The starting design is a helical minibinder of 92 residues, modelled with its third helix lying across the helices and strands of one face of its target, a DNA-binding MarR family transcriptional regulator from Dermacoccaceae. All structures and binding outcomes described here are computer predictions, not measurements.

Target sequence: MKSPRVGMWRTYFESSVLLQTALDEHFRAESDLTLFEYNLLLLLDEAPDHRLRMGDLARAMVFSSSRLSYQIGVLERRGWVCRERDAGDARVIHACLTEAGKRVYDLSGRAHLMAVRELFLDDLSADEVAVLDAVFTRLKTKLREPAVLGPE

Starting binder sequence: MSRRYRRWVRRFDRLIPVAEEIAAASPDPEAREALEDAREIREEIHGPGGLSLREVEDHVWSLVSELQMLAFETYPEAEGERKFLELHAILA

The predicted pose of the binder on its target:
Amino acid sequence: MKSPRVGMWRTYFESSVLLQTALDEHFRAESDLTLFEYNLLLLLDEAPDHRLRMGDLARAMVFSSSRLSYQIGVLERRGWVCRERDAGDARVIHACLTEAGKRVYDLSGRAHLMAVRELFLDDLSADEVAVLDAVFTRLKTKLREPAVLGPE
Amino acid sequence: MSRRYRRWVRRFDRLIPVAEEIAAASPDPEAREALEDAREIREEIHGPGGLSLREVEDHVWSLVSELQMLAFETYPEAEGERKFLELHAILA
């Protein structure tokens, strides 16, 4: 007899992949951003002065950072991100959100939130939100610890 | 030293030849400055005391970003894209 905990794991995994796929389809249909690119701009928008050191950006990414250098280049060629030297140490590079990038982010963010609400959030009770937030916050904290993930 | 630390140091060291190629091809003095900075950082990494893992990671990310910027300023678009992908592959 299969454990309810193992059944829940499979349901979560399958639903999370389906949701991520649906949101990626939304971005391709509604905007010039992938979900990965949207997450990059979100991190820059939240940062002080809309800029982060490249190392800090890499550490904050929830998607694999192996694609970061490529994706930053794509956004820069579109005029949505720029890269600048640090004022105090020219050997340090920041990624910076441009005015055009801010506009694309804001527009995509409104459409994104509507899609997330329709596909997921609007069906949740307040109690369900609280439980999910607690569970996934705990998981996210655990997974960001280097010792848990082991050597690269 | 750890396997992870050695991997990041190897990534940094592999960026040096790319910085050399760009500096040789670019008329922009920033390309030579980037190479000189990279060589200084390499000496810091391999010198007494070394650098921490976080410091090496930060330098790798910054140097990749700087070289990618310089590649697009130095080479025609197709060659710049190839250099960009070469830099990305070092991190993969």

On helix 3, binder Trp61 rests against target Met54, Gly55, Ala58, Ser65 and Leu68. Binder Glu57 and Asp58 pair with target Arg59, while binder Ser65, Glu66, Gln68 and Met69 cover the strands bearing target Arg83, Arg85 and Ile93. Helix 2 reaches target Arg85 and Arg91, and helix 4 lies beside target Ser69, Tyr70 and Arg77. Each round makes substitutions in the best design so far, called the parent.

Round 1 changes Arg4 to Gln, Ile41 to Lys and Gln68 to Arg. Carrying these, the binder is predicted to be greatly impaired in binding relative to the parent. In the parent, Arg4 grazes target Glu152, Ile41 leans on target Arg91, and Gln68 hydrogen-bonds to target Arg83. The variant cannot be placed reliably. New positive charges beside target arginines may be repelled, although no single substitution can be blamed.

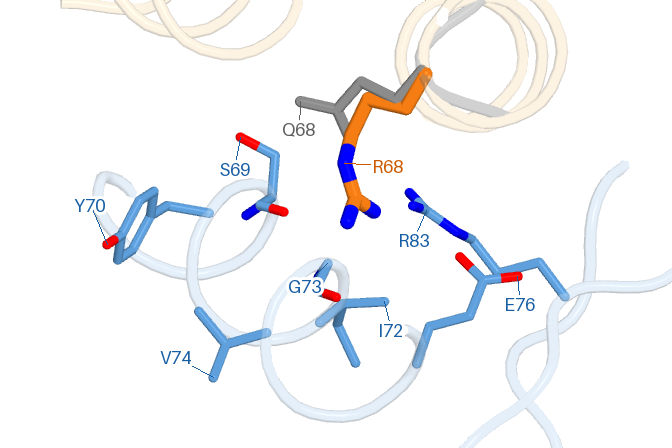
Gln68 to Arg overlaid on the parent's pose, with the old side chain in gray, the new one in orange, and target residues including Ser69, Glu76 and Arg83 in blue. Each close-up shows one of several predicted models, with close polar atoms joined by dashes; the text counts only contacts that most of the models share.

Round 2, His88 to Ala, amounts to a predicted improvement. On helix 4, the histidine hydrogen-bonds to target Ser69 and the backbone of target Ser66, and lies against target Tyr70. Alanine simply rests on Ser69. Elsewhere, binder Glu40 loses its salt bridge to target Arg91, and binder Ser65 leaves target Met54. These losses do not explain the gain, though a small, helix-favoring residue may seat more easily here. Ala88 is carried forward.

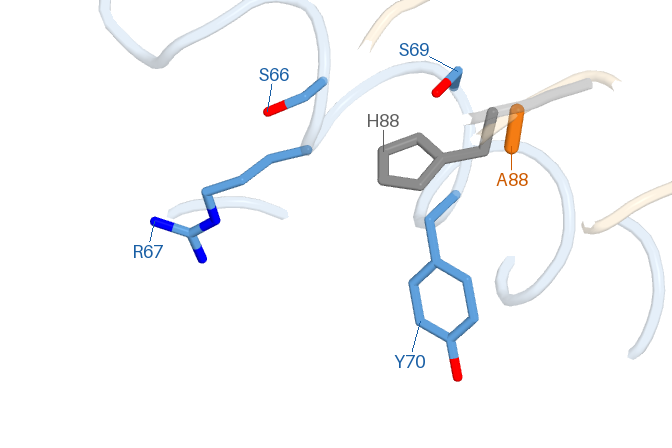
His88 to Ala, with target Ser66, Ser69 and Tyr70.

In round 3, Trp61 to Lys is predicted to render the binder far less sticky toward the target. The parent's indole ring covers target Met54, Gly55, Ala58, Leu68 and Ser69, whereas the lysine variant finds no dependable binding position. A slender, charged chain is probably a poor replacement for a broad ring on this largely nonpolar patch.

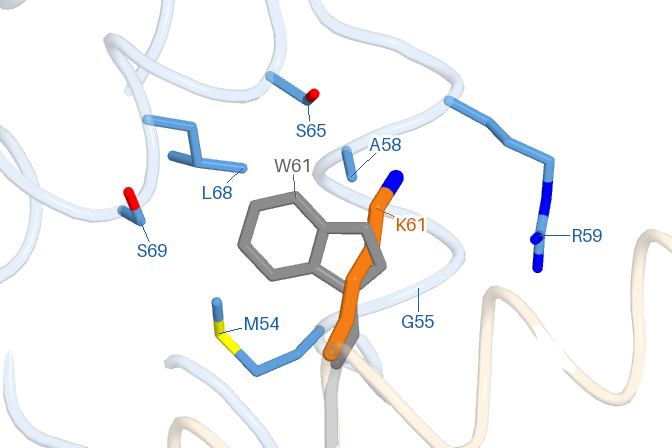
Trp61 to Lys overlaid on the parent's pose, with target Met54, Gly55, Ala58 and Leu68.

What Met69 to Trp produces in round 4 is weaker predicted binding. Methionine on helix 3 fits against target Arg83 and Ile93, but tryptophan only brushes Arg83. Binder Ser65 also parts from target Ile93, and target Arg85 loses its salt bridge with binder Glu30 and its packing with binder Glu66. New salt bridges, from binder Glu40 to target Arg91 and from binder Asp58 to target Arg53, do not compensate. The rigid ring seems to disturb the fit along the target's strands.

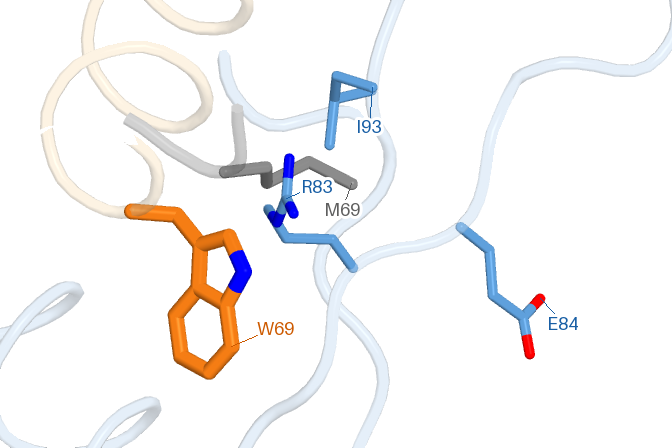
Met69 to Trp, with target Arg83, Glu84 and Ile93.

With Asp37 to Leu, Ser65 to Met and Met69 to Asp in round 5, the design is expected to rank far below the parent as a binder. In the parent, Asp37 touches target Arg91, while Ser65 and Met69 both lie against target Arg83 and Ile93, the serine also hydrogen-bonding to Arg83. No trustworthy complex emerges for the variant. Crowding at position 65 and lost nonpolar contact at 69 are plausible causes, but are not tested separately.

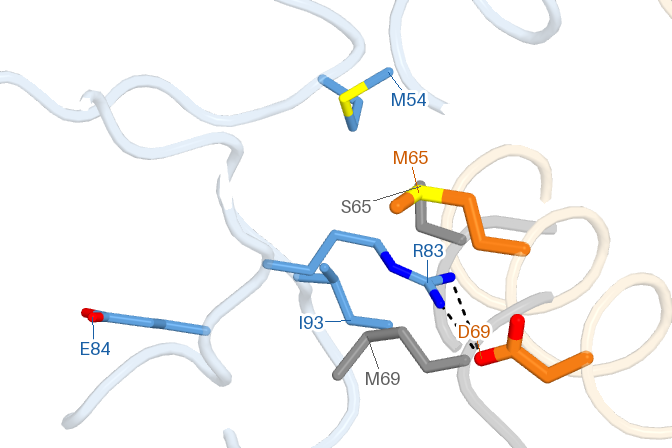
Ser65 to Met and Met69 to Asp, with target Met54, Arg83 and Ile93.

Carrying Glu30 to Lys in round 6, the binder is impaired in predicted binding relative to the parent. The glutamate on helix 2 forms a salt bridge with target Arg85, whereas lysine makes no lasting contact. Binder Glu66 also stops packing against target Arg85 and Ile93. Reversing the charge appears to remove a useful attraction and loosen the neighboring interface.

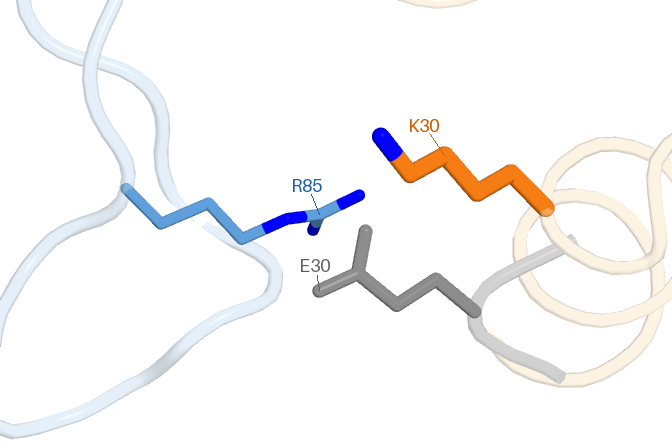
Glu30 to Lys, with target Arg85.

Round 7, Trp61 to Thr, comes out as a large predicted setback. The tryptophan spans the patch around target Met54, Ala58 and Leu68, and with threonine the binder has no well-defined placement. Because a small neutral residue fails as lysine does, loss of the large aromatic surface is a likelier common cause than charge.

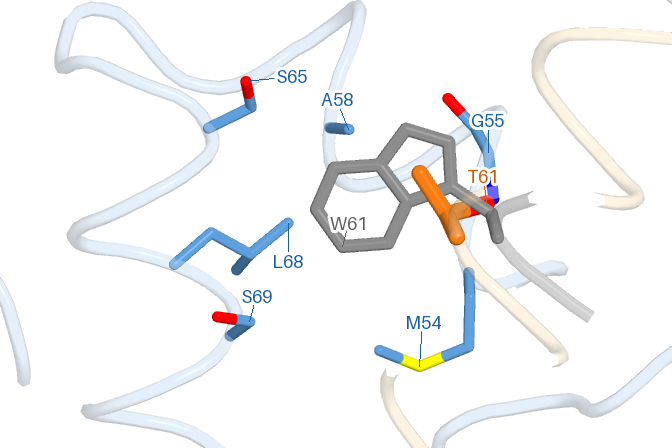
Trp61 to Thr, with target Met54, Ala58, Leu68 and Ser69.

In round 8, Ser65 to Asp, Gln68 to Val and Met69 to Trp together make the modelled binder much less sticky toward the target. All three parent residues contact target Arg83, with Ser65 and Gln68 supplying hydrogen bonds, and the variant cannot be positioned with confidence. Trp69 is already unfavorable alone, and valine's side chain cannot hydrogen-bond. Any attraction between the new aspartate and Arg83 is evidently insufficient to rescue the combination.

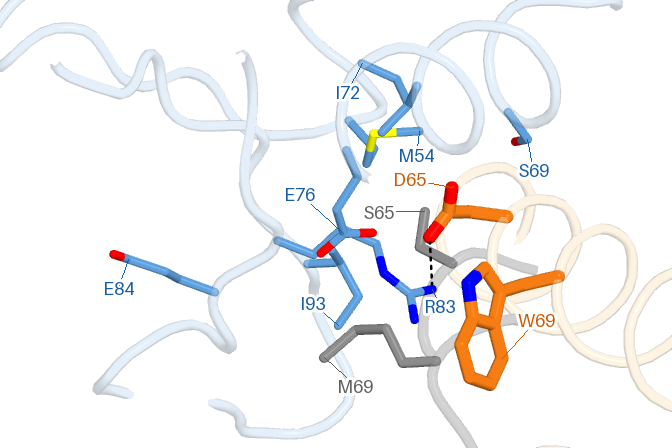
Ser65 to Asp and Met69 to Trp, with target Met54, Arg83 and Ile93.

What Arg7 to Glu yields in round 9 is essentially unaltered predicted binding. This helix 1 arginine pairs with target Glu152 in the starting design, but has no persistent contact in the present parent, and neither does glutamate. Its charge seems to matter little, and the parent keeps Arg7.

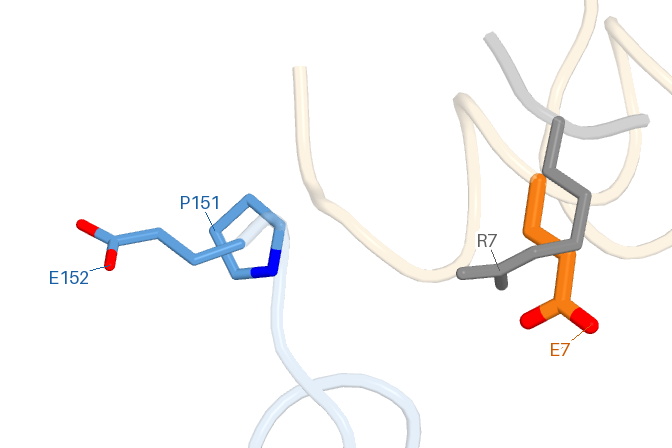
Arg7 to Glu, with target Pro151 and Glu152.

With Asp37 to Asn, Asp58 to Asn and Glu81 to Phe in round 10, the binder is predicted to fall far below the parent. Asn37 still touches target Arg91. Asn58 trades a salt bridge with target Arg59 for packing against target Arg53 and Gly55 and hydrogen bonds to the backbone of target Gly55 and Asp56. Phe81 gives up a salt bridge with target Arg77 and scarcely reaches target Tyr70. The binder shifts, and its Glu30 separates from target Arg85. Removing several acids from an arginine-rich interface probably costs more than the new contacts return, though each substitution's share is unknown.

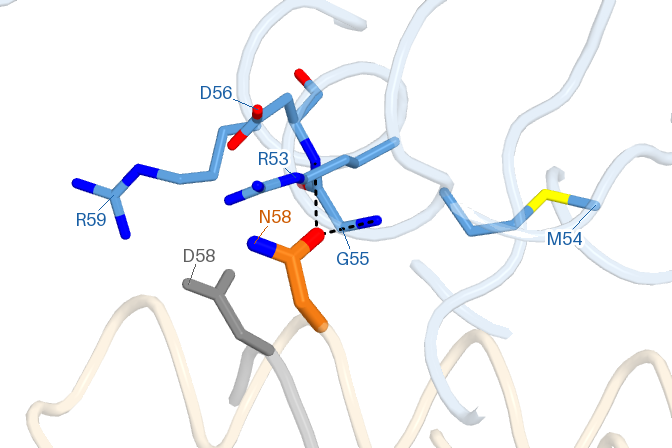
Asp58 to Asn, with target Arg53, Gly55, Asp56 and Arg59.

Carrying Trp8 to Asn, Asp58 to Pro and Leu85 to Tyr in round 11, the binder is severely impaired in computed binding. In the parent, Trp8 has no stable target contact, Asp58 pairs with target Arg59, and Leu85 rests on target Tyr70. The variant's placement is too uncertain to assign contacts. Proline both removes the charge and may distort helix 3, but the other substitutions could also contribute.

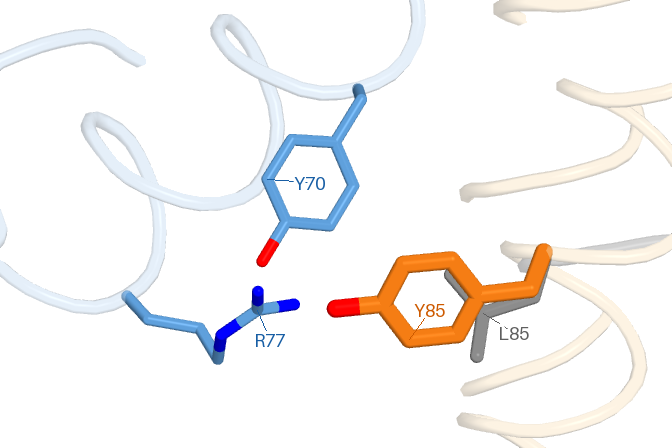
Leu85 to Tyr overlaid on the parent's pose, with target Tyr70 and Arg77.

Round 12 combines Pro29 to Glu, Ser62 to Asp and Leu85 to Glu, and the sum is a large predicted improvement. Binder Ser62 only skims target Arg91, Val92 and Ile93. Asp62 forms a salt bridge with target Arg53, packs against Arg91 and Val92, and hydrogen-bonds to the Ile93 backbone. One helical turn away, binder Asp58 now also pairs with Arg53, despite approaching the like charge of target Asp56. Position 29 has no steady contact before or after, and Glu85 keeps only a light touch on target Tyr70. The contacts point to Asp62, although it is not isolated and the added negative charge may help more generally. All three substitutions enter the parent.

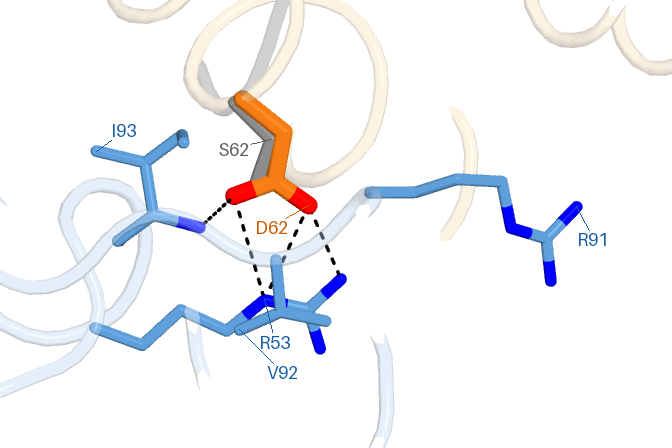
Ser62 to Asp, with target Arg53, Arg91, Val92 and Ile93.

In round 13, Arg54 to Val, Gln68 to Glu and Met69 to Leu are predicted to leave the binder less sticky toward the target. Val54 loses the arginine's salt bridge to target Asp56 and most of its contact with target Arg59. Glu68 keeps a hydrogen bond to target Ser69 and forms a salt bridge with target Arg83. Leu69 touches Arg83 but no longer target Ile93, and binder Ala88 leaves target Ser69. Together, the losses may outweigh the new charge pair.

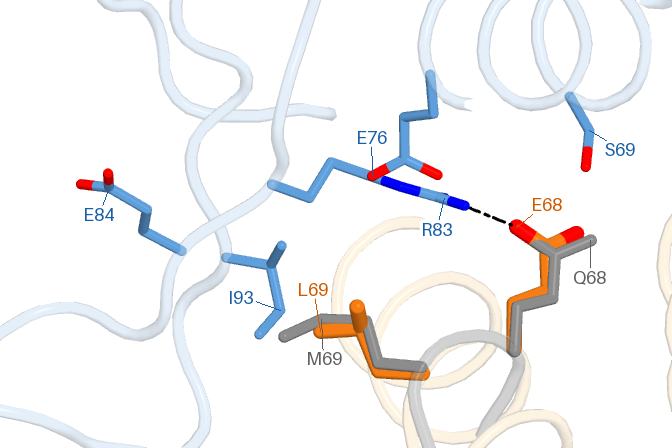
Gln68 to Glu and Met69 to Leu, with target Ser69, Arg83 and Ile93.

What Asp13 to Glu gives in round 14 is about the same computed binding. Neither acid at this helix 1 position engages the target, so the extra side-chain length presumably has nothing to act on. The substitution is not retained.

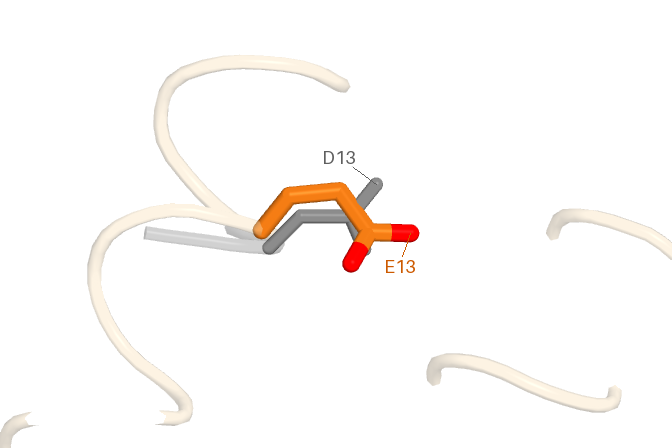
Asp13 to Glu, with no target residue near enough to be drawn.

With Glu66 to Asp in round 15, the design is expected to rank alongside the parent as a binder. The shorter acid preserves the salt bridge to target Arg85 and the contact with target Ile93. It no longer packs against Arg85, but binder Met69 now does. Either acid appears adequate, and Glu66 stays.

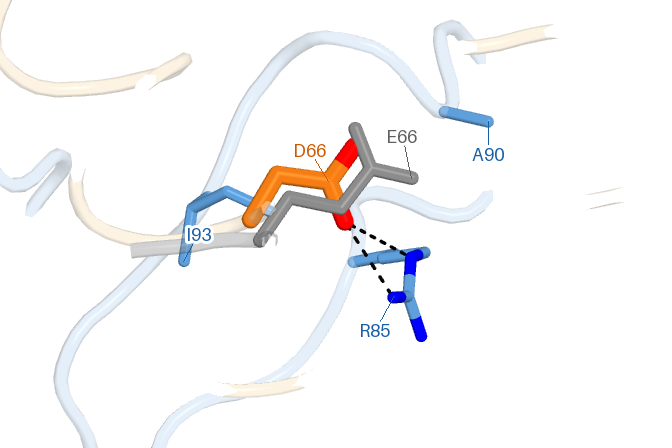
Glu66 to Asp, with target Arg85, Ala90 and Ile93.

Carrying Arg54 to Tyr, Glu57 to Thr and Val64 to Gln in round 16, the binder is roughly unchanged in predicted binding. Salt bridges from binder Arg54 to target Asp56 and from binder Glu57 to target Arg59 disappear. Instead, Tyr54 lies against target Arg59 and Pro151, Thr57 also meets Pro151, and Gln64 hydrogen-bonds to target Ser69, which valine only grazes. Binder Arg4, Trp8 and Leu53 gain contacts with the target's C-terminal tail. Gains and losses may cancel, and the parent is kept.

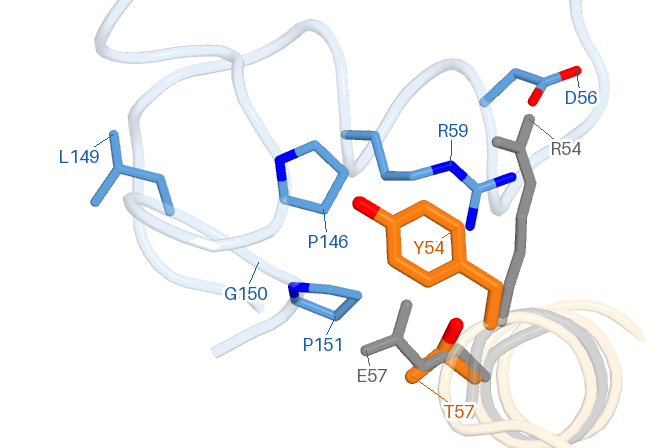
Arg54 to Tyr and Glu57 to Thr, with target Asp56, Arg59 and Pro151.

Round 17, Asp58 to Lys, amounts to a major predicted setback. The aspartate bridges target Arg53 and Arg59, and the lysine variant yields no credible bound arrangement. A positive charge between these arginines probably turns attraction into repulsion. A need for an acid here would also fit the combinations containing Asn58 and Pro58.

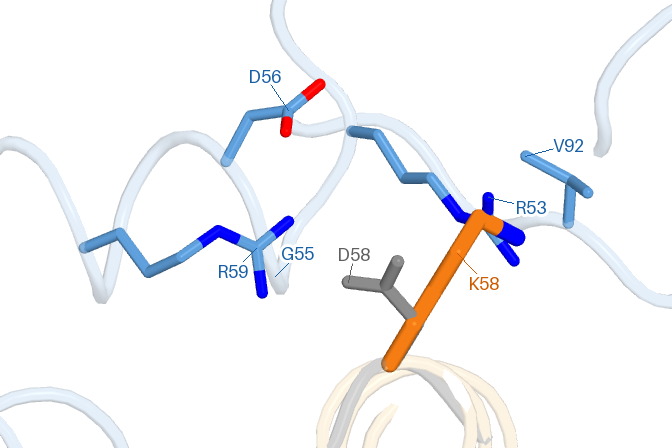
Asp58 to Lys overlaid on the parent's pose, with target Arg53, Asp56 and Arg59.

In round 18, Ala24 to Arg renders the modelled binder neither appreciably more nor less sticky toward the target. Neither residue on helix 1 makes a sustained target contact, suggesting that a positive charge is tolerated away from the interface. Ala24 is retained.

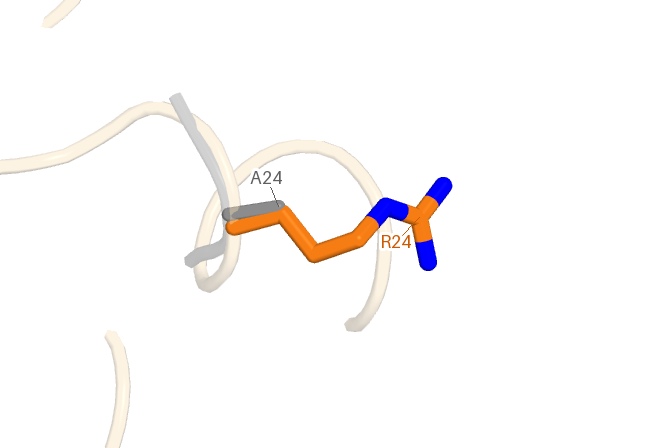
Ala24 to Arg, with no target residue near enough to be drawn.

The best design overall is that of round 12, which carries Pro29 to Glu, Ser62 to Asp, Leu85 to Glu and His88 to Ala. It is predicted to bind far better than the starting design, through a confidently modelled interface.

Final binder sequence: MSRRYRRWVRRFDRLIPVAEEIAAASPDEEAREALEDAREIREEIHGPGGLSLREVEDHVWDLVSELQMLAFETYPEAEGERKFEELAAILA

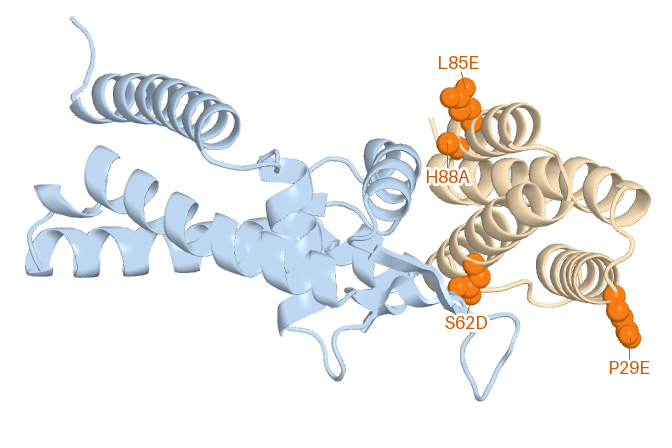
The final complex, with the target in pale blue, the binder in pale orange, and side chains that differ from the start as orange spheres.

Against this target, the predictions favor a helix that presents a large aromatic anchor among acidic side chains. Binder Trp61 covers the patch around target Met54, Ala58 and Leu68. Binder Asp58 and Asp62 meet target Arg53, with Asp58 also reaching target Arg59, while binder Glu30 and either acid at position 66 pair with target Arg85. Around target Arg83 and Ile93, the favored binder residues are a small polar Ser65, a hydrogen-bonding Gln68 and a flexible, nonpolar Met69, although the evidence for 65 and 68 comes only from combined substitutions. Alanine is preferred to histidine at binder position 88, and positions 7, 13 and 24 tolerate the changes tried. The predictions disfavor replacing Trp61 with a small or charged residue, putting a bulky ring at 69, removing several interface acids at once, and directing positive charges at the target's arginines.